Q: What is the target, and where does the binder sit?

A: It is PurS, a subunit of phosphoribosylformylglycinamidine synthase, from a Candidatus Bathyarchaeota archaeon. The site spans helices, strands and loops, mixing hydrophobic and charged side chains. All structures and outcomes here are computed, not measured, and reflect how a predictive model rates each variant's interface.

Q: The target sequence is: MIYIVRVGYKNENFDPLGRILKSDILDLGFSNLENIRSMPTYWIESETLNIDIEKICKELLIDEIIQDYWINEEKNEWCKGFNWIVEVNFKPGVTDPVADSVKKGIETIGVFNVKNVKTGMTYLLKGNLSEDDVKIICNKCLANPIIHNYKIIKIMKY

The starting 66-residue minibinder is: DLYREVYEELSPELRAALDRIVSKPGFFRNPSEVLLEVLAIRLEVGDEKAFEEFKRATERVRRRRQ

Computed backbone of the complex, before any changes:
């Protein structure tokens, strides 16, 4: 079983990495970008169905004072109000040093039966952006195309 | 490294507190400027006295670099 954990700041107006990325993207000429949020993302593969994923999140992955987390949540909860989801991860064969640290940390807190860990980032974009705009933003600001893959998902509303 | 310079200005108590916070994997992937901003907000919410010490240390280090 794979758990997808996304981490975000409790205060929706606070995201220092998002703020810096917004400035960079506006400087490229995408003046219709209204907001960007950054979410550290963890893919945790379990050997069993009932690992203590809540303990991993609370004791290892987040600072409970300033951050929240979502485990395999439906898109309308953690991405509400945004137009685009960008998921960035490492290409096959590229070392993920944060993943190694997370896997060691999981064992240290007494959780076993984790088969594999991968890490990356989820970015949320708000604004009247085309898919081509988002691709340029990914290649120049959100990912390094040499070492990363990314996936672009449009958020559709009824 | 700007974070290391600030860290060296801090009391042992604040260094220990920061070490616990920074051990979270999401904090390490940030550049030093972003990390300092995140830590400032984290301390401001959680410990006003620590926030003031951290803020002063950050200001001292930044003045030296000018």
């Amino acid at each position: 079983m794979i758990y997808i954990v996304r981490v975000g700041y409790k205060n929706e107006n606070f995201d220092p990495l998002g703020r810096i990325l917004k400035s960079d993207i506006l400087d490229l000429g995408f003046s219709n970008l209204e907001n960007i949020r950054s979410m550290p993302t963890y893919w945790i593969e379990s050997e069993t169905l009932n690992i203590d994923i809540e303990k991993i999140c609370k004791e290892l992955l987040i600072d409970e004072i300033i951050q929240d987390y979502w485990i395999n949540e439906e898109k309308n909860e953690w991405c509400k109000g945004f137009n685009w989801i960008v998921e960035v991860n490492f290409k096959p064969g590229v070392t993920d040093p944060v993943a190694d640290s997370v896997k060691k940390g999981i064992e240290t807190i007494g959780v076993f039966n984790v088969k594999n860990v991968k890490t990356g980032m989820t970015y949320l974009l708000k604004g009247n952006l085309s898919e081509d705009d988002v691709k340029i933003i990914c290649n120049k600001c959100l990912a390094n195309p040499i070492i990363h893959n990314y996936k672009i998902i449009k958020i559709m509303k009824y | 490294d700007l974070y290391r310079e600030v860290y060296e200005e801090l009391s042992p108590e604040l260094r220990a507190a920061l070490d616990r916070i920074v051990s979270k994997p999401g904090f390490f992937r940030n550049p030093s400027e972003v990390l300092l901003e995140v830590l400032a907000i984290r301390l401001e919410v959680g410990d006003e006295k620590a926030f003031e010490e951290f803020k002063r240390a950050t200001e001292r280090v930044r003045r030296r670099r000018q």

How do they meet?

A: A binder loop, including Lys24, Pro25 and Phe27, lies against target Tyr42 and the stretch around Ile62. The binder's third helix covers target Phe14, Pro16 and Ile65, and forms salt bridges with target Arg19 and Asp63.

Q: Is predicted binding worse or better with P25L?

A: Worse. Binder Pro25 nestles against target Tyr42, Leu61 and Val102, whereas the leucine variant cannot be placed reliably. Proline's compact, rigid ring may shape the loop to fit.

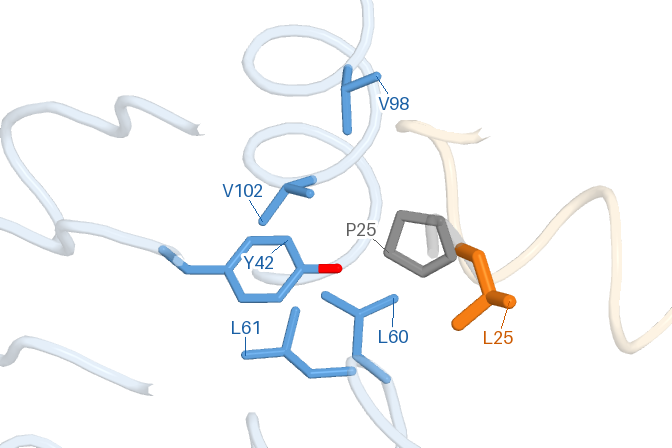
P25L is overlaid on the parent pose, with the old side chain gray, the new one orange and target residues, including Tyr42, Leu61 and Val102, blue. Dashes in these pictures mark polar contacts in a single prediction; the text follows the consensus of the predictions, so the two can differ.

Q: Does N30L weaken the interaction?

A: No, the predicted interaction tightens greatly, and this becomes the parent sequence. Both asparagine and leucine at this loop position only graze target Leu17, so the contacts don't explain the gain.

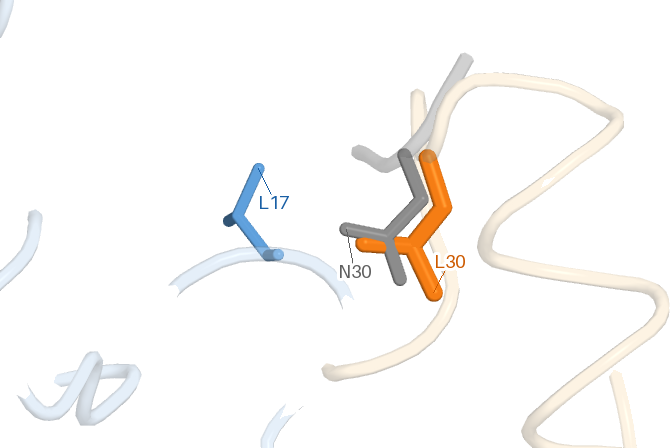
N30L is shown with target Leu17.

Q: Can you tell me whether F27L improves affinity?

A: No, predicted affinity drops sharply. Binder Phe27 rests on target Asp63, which leucine hardly reaches. Binder Phe28 and Val34 also lose target Val98 and Leu17, respectively, suggesting that a large ring helps seat the loop.

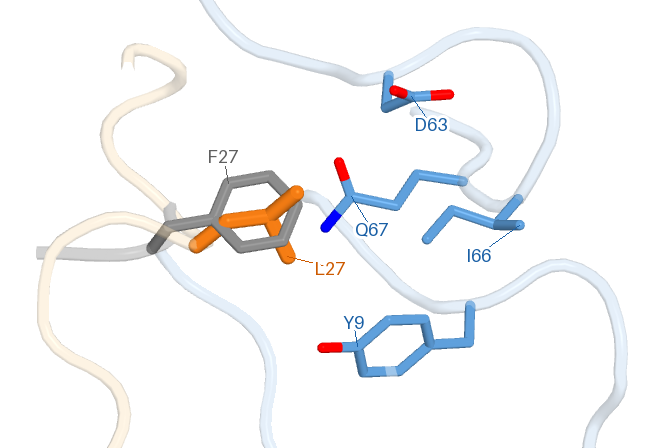
F27L is shown with target Tyr9, Asp63 and Gln67.

Q: Would adding P25L, now alongside N30L, improve our hit?

A: No, it is again a predicted setback. Leucine gives up proline's hydrophobic patch and merely brushes target Gln67. The pose shifts, and although the loop finds new packing, it loses hydrogen bonds to target Glu59 and Tyr42.

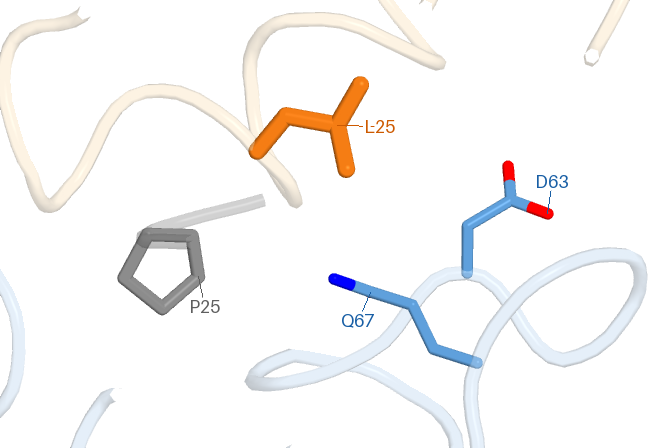
P25L is shown with target Asp63 and Gln67, the old binder overlaid on the new pose.

Q: Should I expect I21R to leave binding intact, or change it?

A: Expect a large change for the worse. Binder Ile21, in the second helix, scarcely meets target Asp63, yet with arginine no dependable pose emerges. The direct contacts don't reveal why.

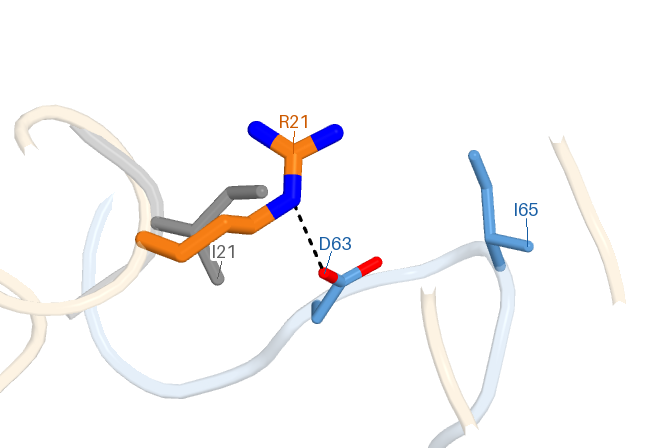
I21R is shown with target Asp63 and Ile65.

Q: Is predicted binding worse or better with K24F+E37Y?

A: Far worse, with no reliable placement. In the parent, binder Lys24 hydrogen-bonds to the backbone of target Glu59 and Ile62, while binder Glu37 forms a salt bridge with target Arg19. Either edit, or both, could be responsible.

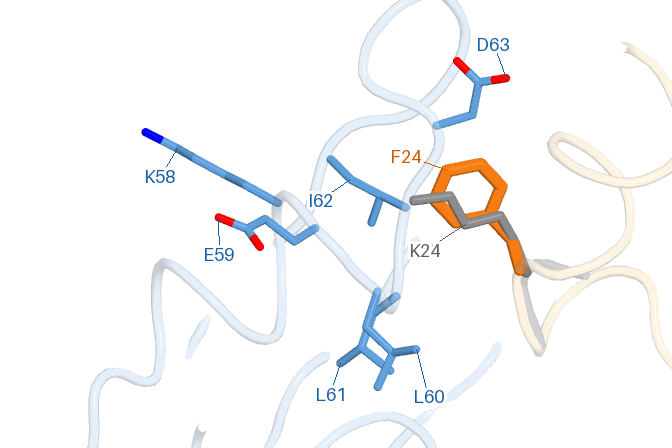
K24F is shown with target Lys58 through Asp63.

Q: Does R42K weaken the interaction?

A: Yes, the modelled interaction weakens severely, and the pose becomes uncertain. Binder Arg42, in the third helix, pairs with target Asp63 and lies against Ile65 and Ile66. Lysine keeps the charge, so arginine's reach and broad, flat tip probably matter.

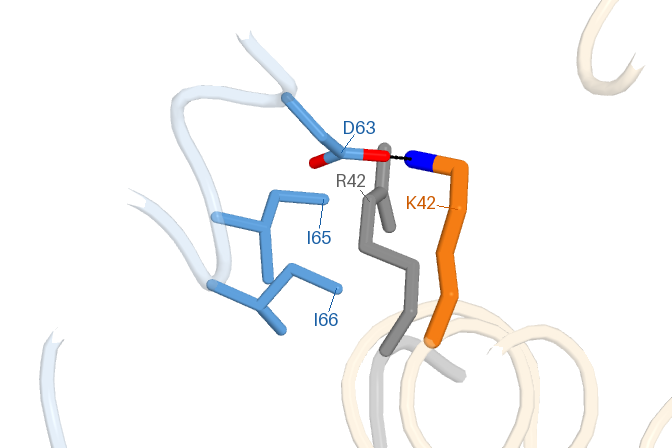
R42K is shown with target Asp63, Ile65 and Ile66.

Q: Does V45A improve affinity?

A: Yes, predicted affinity improves, and the edit is kept. Binder Val45 presses on target Ile65, while alanine only skims it. Alanine's greater preference for helices may benefit the third helix.

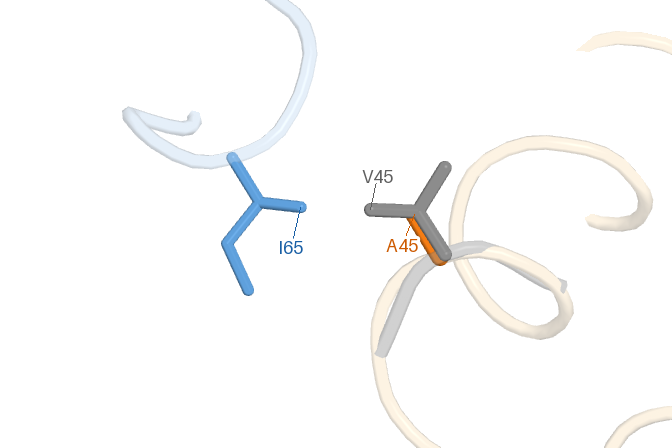
V45A is shown with target Ile65.

Q: Would swapping the parent sequence for the F28H variant improve our hit?

A: No, it's a lateral change in the prediction, so binder Phe28 stays. Histidine loosens the loop's contact with target Val98, but binder Arg29 moves against that valine, perhaps compensating.

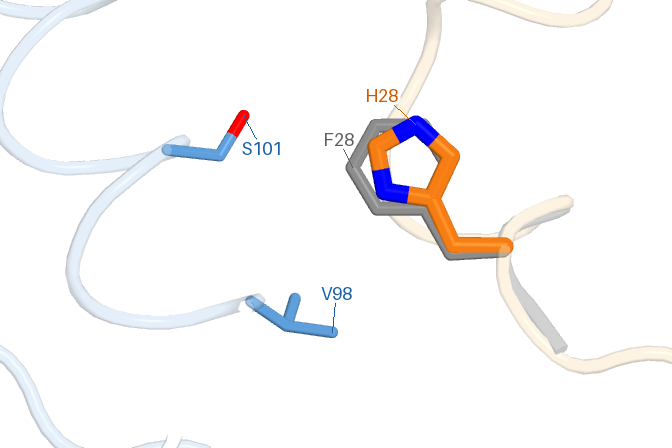
F28H is shown with target Val98 and Ser101.

Q: Should I expect R29G to leave binding intact, or change it?

A: Expect a change for the better, which is carried forward. Binder Arg29's contact with target Pro97 disappears, while binder Phe27 gains packing against target Gln67. Glycine's flexibility may let the loop settle.

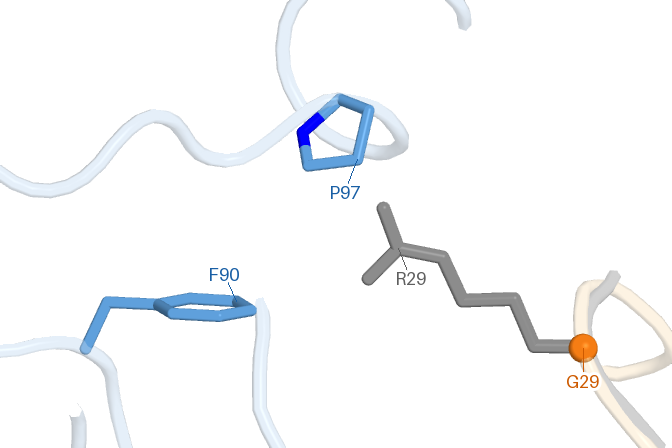
R29G is shown with target Phe90 and Pro97.

Q: Is predicted binding worse or better with I21M?

A: Neither, and the parent sequence stands. Methionine makes no lasting target contact, and binder Phe27 and Val38 lose some packing. Since arginine fares badly here, this position may need a hydrophobic residue for the binder's own fold.

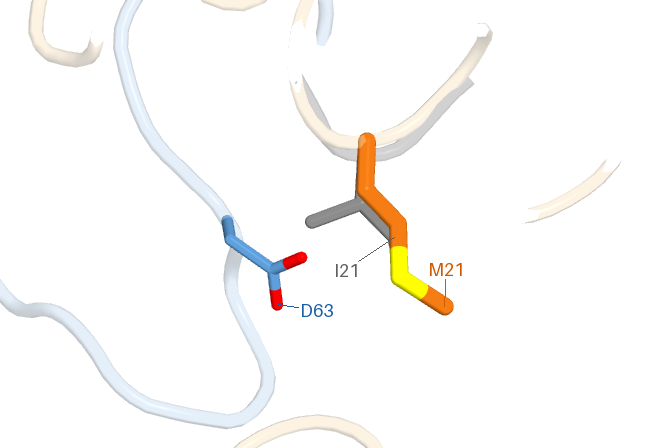
I21M is shown with target Asp63.

Q: Does F27W weaken the interaction?

A: No, the computed interaction is essentially unaffected, and the edit is not kept. Tryptophan loses target Gln67, and the loop sheds contacts with target Glu59, Ile62 and Tyr42. New packing against target Leu60 and Pro97 may offset that.

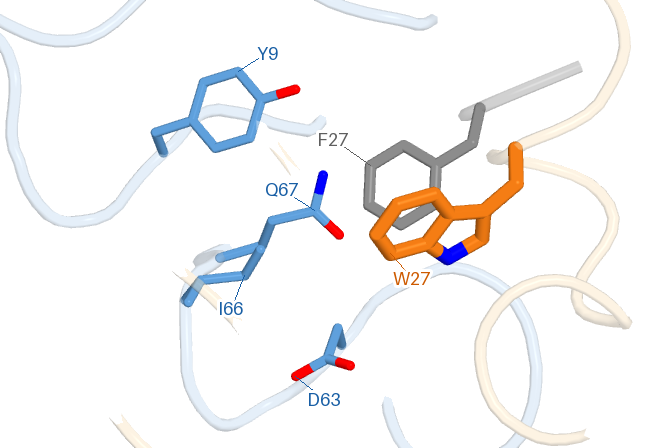
F27W is shown with target Tyr9, Asp63 and Gln67.

Q: Can you tell me whether E37V improves affinity?

A: No, predicted affinity falls steeply. From the third helix, valine still meets target Pro16, but it cannot form glutamate's salt bridge with target Arg19. The pose shifts, suggesting that the charge pair anchors the helix.

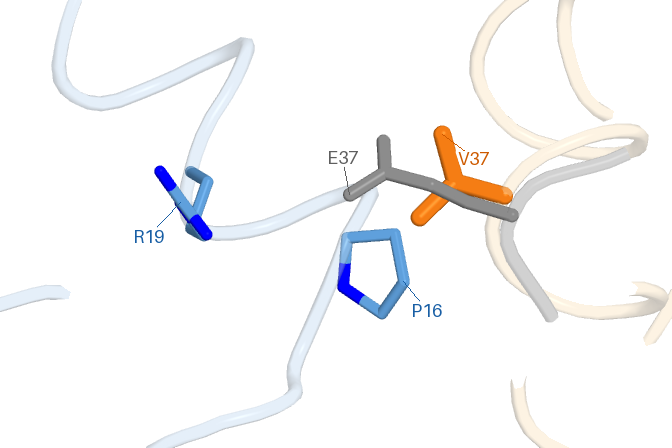
E37V is shown with target Pro16 and Arg19.

Q: Would switching to the V34W variant improve our hit?

A: No, it's a major predicted setback. Like binder Val34 in the third helix, tryptophan touches target Pro16, Leu17 and Ile20, but binder Phe27 loses target Gln67. The extra bulk may disturb the fit.

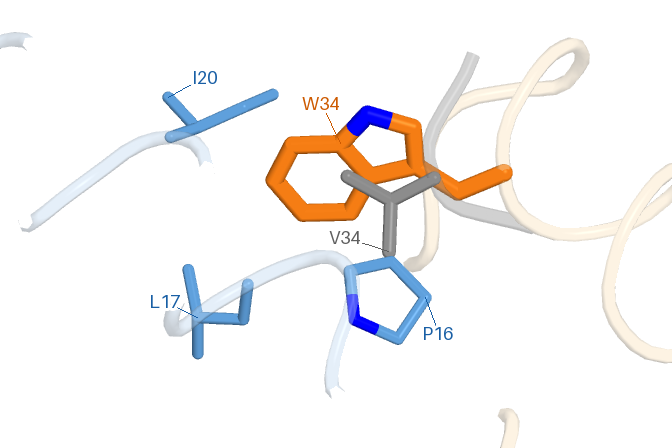
V34W is shown with target Pro16, Leu17 and Ile20.

Q: Should I expect E37W to leave binding intact, or change it?

A: Expect it to become much worse. Tryptophan lies against target Pro16 and Arg19 without a salt bridge, and binder Val38 loses target Phe14. Packing apparently cannot replace the charge.

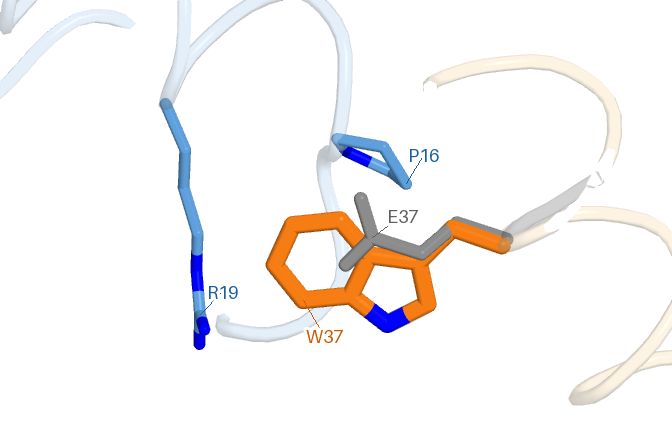
E37W is shown with target Pro16 and Arg19.

Q: Is predicted binding worse or better with L10S+I41L?

A: Better, and both join the parent sequence. Binder position 10, in a loop, has no stable target contact either way. In the third helix, Leu41 meets target Phe14 and Ile66 as isoleucine does, while binder Val38 loses target Pro16. The contacts don't explain the gain, and neither edit can be credited alone.

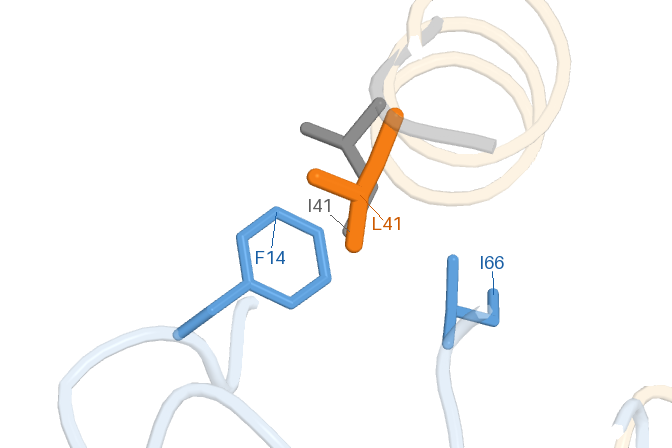
I41L is shown with target Phe14 and Ile66.

Q: Does K24Y weaken the interaction?

A: No, the predicted interaction is about the same, and binder Lys24 stays. Tyrosine gives up the hydrogen bonds to the target backbone but rests against target Ile62 and Asp63, seemingly an even trade.

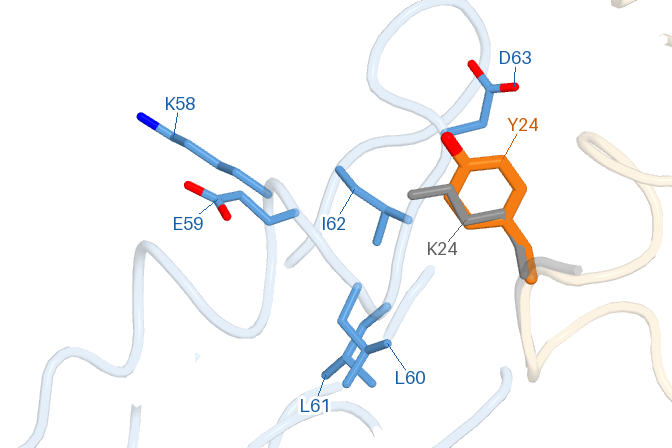
K24Y is shown with target Lys58 through Asp63.

Q: Does E37H improve affinity?

A: No, expected affinity drops a long way. Histidine keeps target Pro16 and hydrogen-bonds to Arg19, while binder Val38 trades target Phe14 for Pro16. A hydrogen bond seems a poor substitute for glutamate's salt bridge.

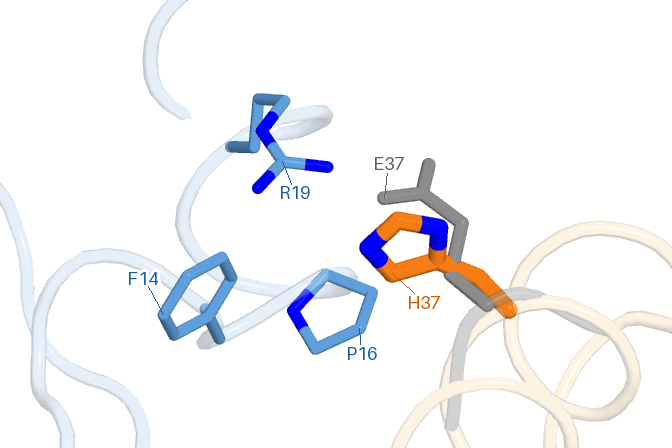
E37H is shown with target Phe14, Pro16 and Arg19.

Q: Which design is best overall?

A: The one carrying L10S+R29G+N30L+I41L+V45A, which has a confidently modelled interface and is predicted to bind far better than the start. Its sequence is: DLYREVYEESSPELRAALDRIVSKPGFFGLPSEVLLEVLALRLEAGDEKAFEEFKRATERVRRRRQ

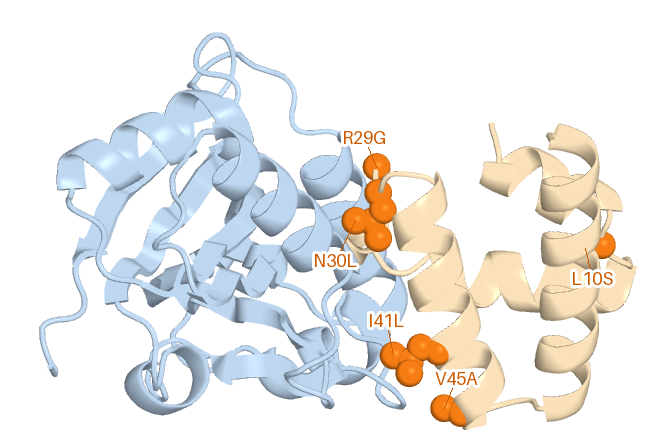
The final complex shows the target in pale blue and the binder in pale orange, with side chains changed from the start as orange spheres.

Q: What does this target want from a binder?

A: The predictions favor a helix with binder Glu37 paired to target Arg19 and binder Arg42 to target Asp63. Modest hydrophobic side chains, binder Val34, Val38 and Leu41, cover the patch around target Phe14 and Pro16, and a small alanine suits binder position 45.

In the binder's loop, they favor Pro25 against target Tyr42, Leu61 and Val102, an aromatic ring at 27, glycine at 29 and leucine at 30. Tyrosine at 24 and histidine at 28 are tolerated.

They argue against removing the binder's negative charge at 37, or placing lysine at 42, tryptophan at 34, arginine at 21, or leucine at 25 or 27.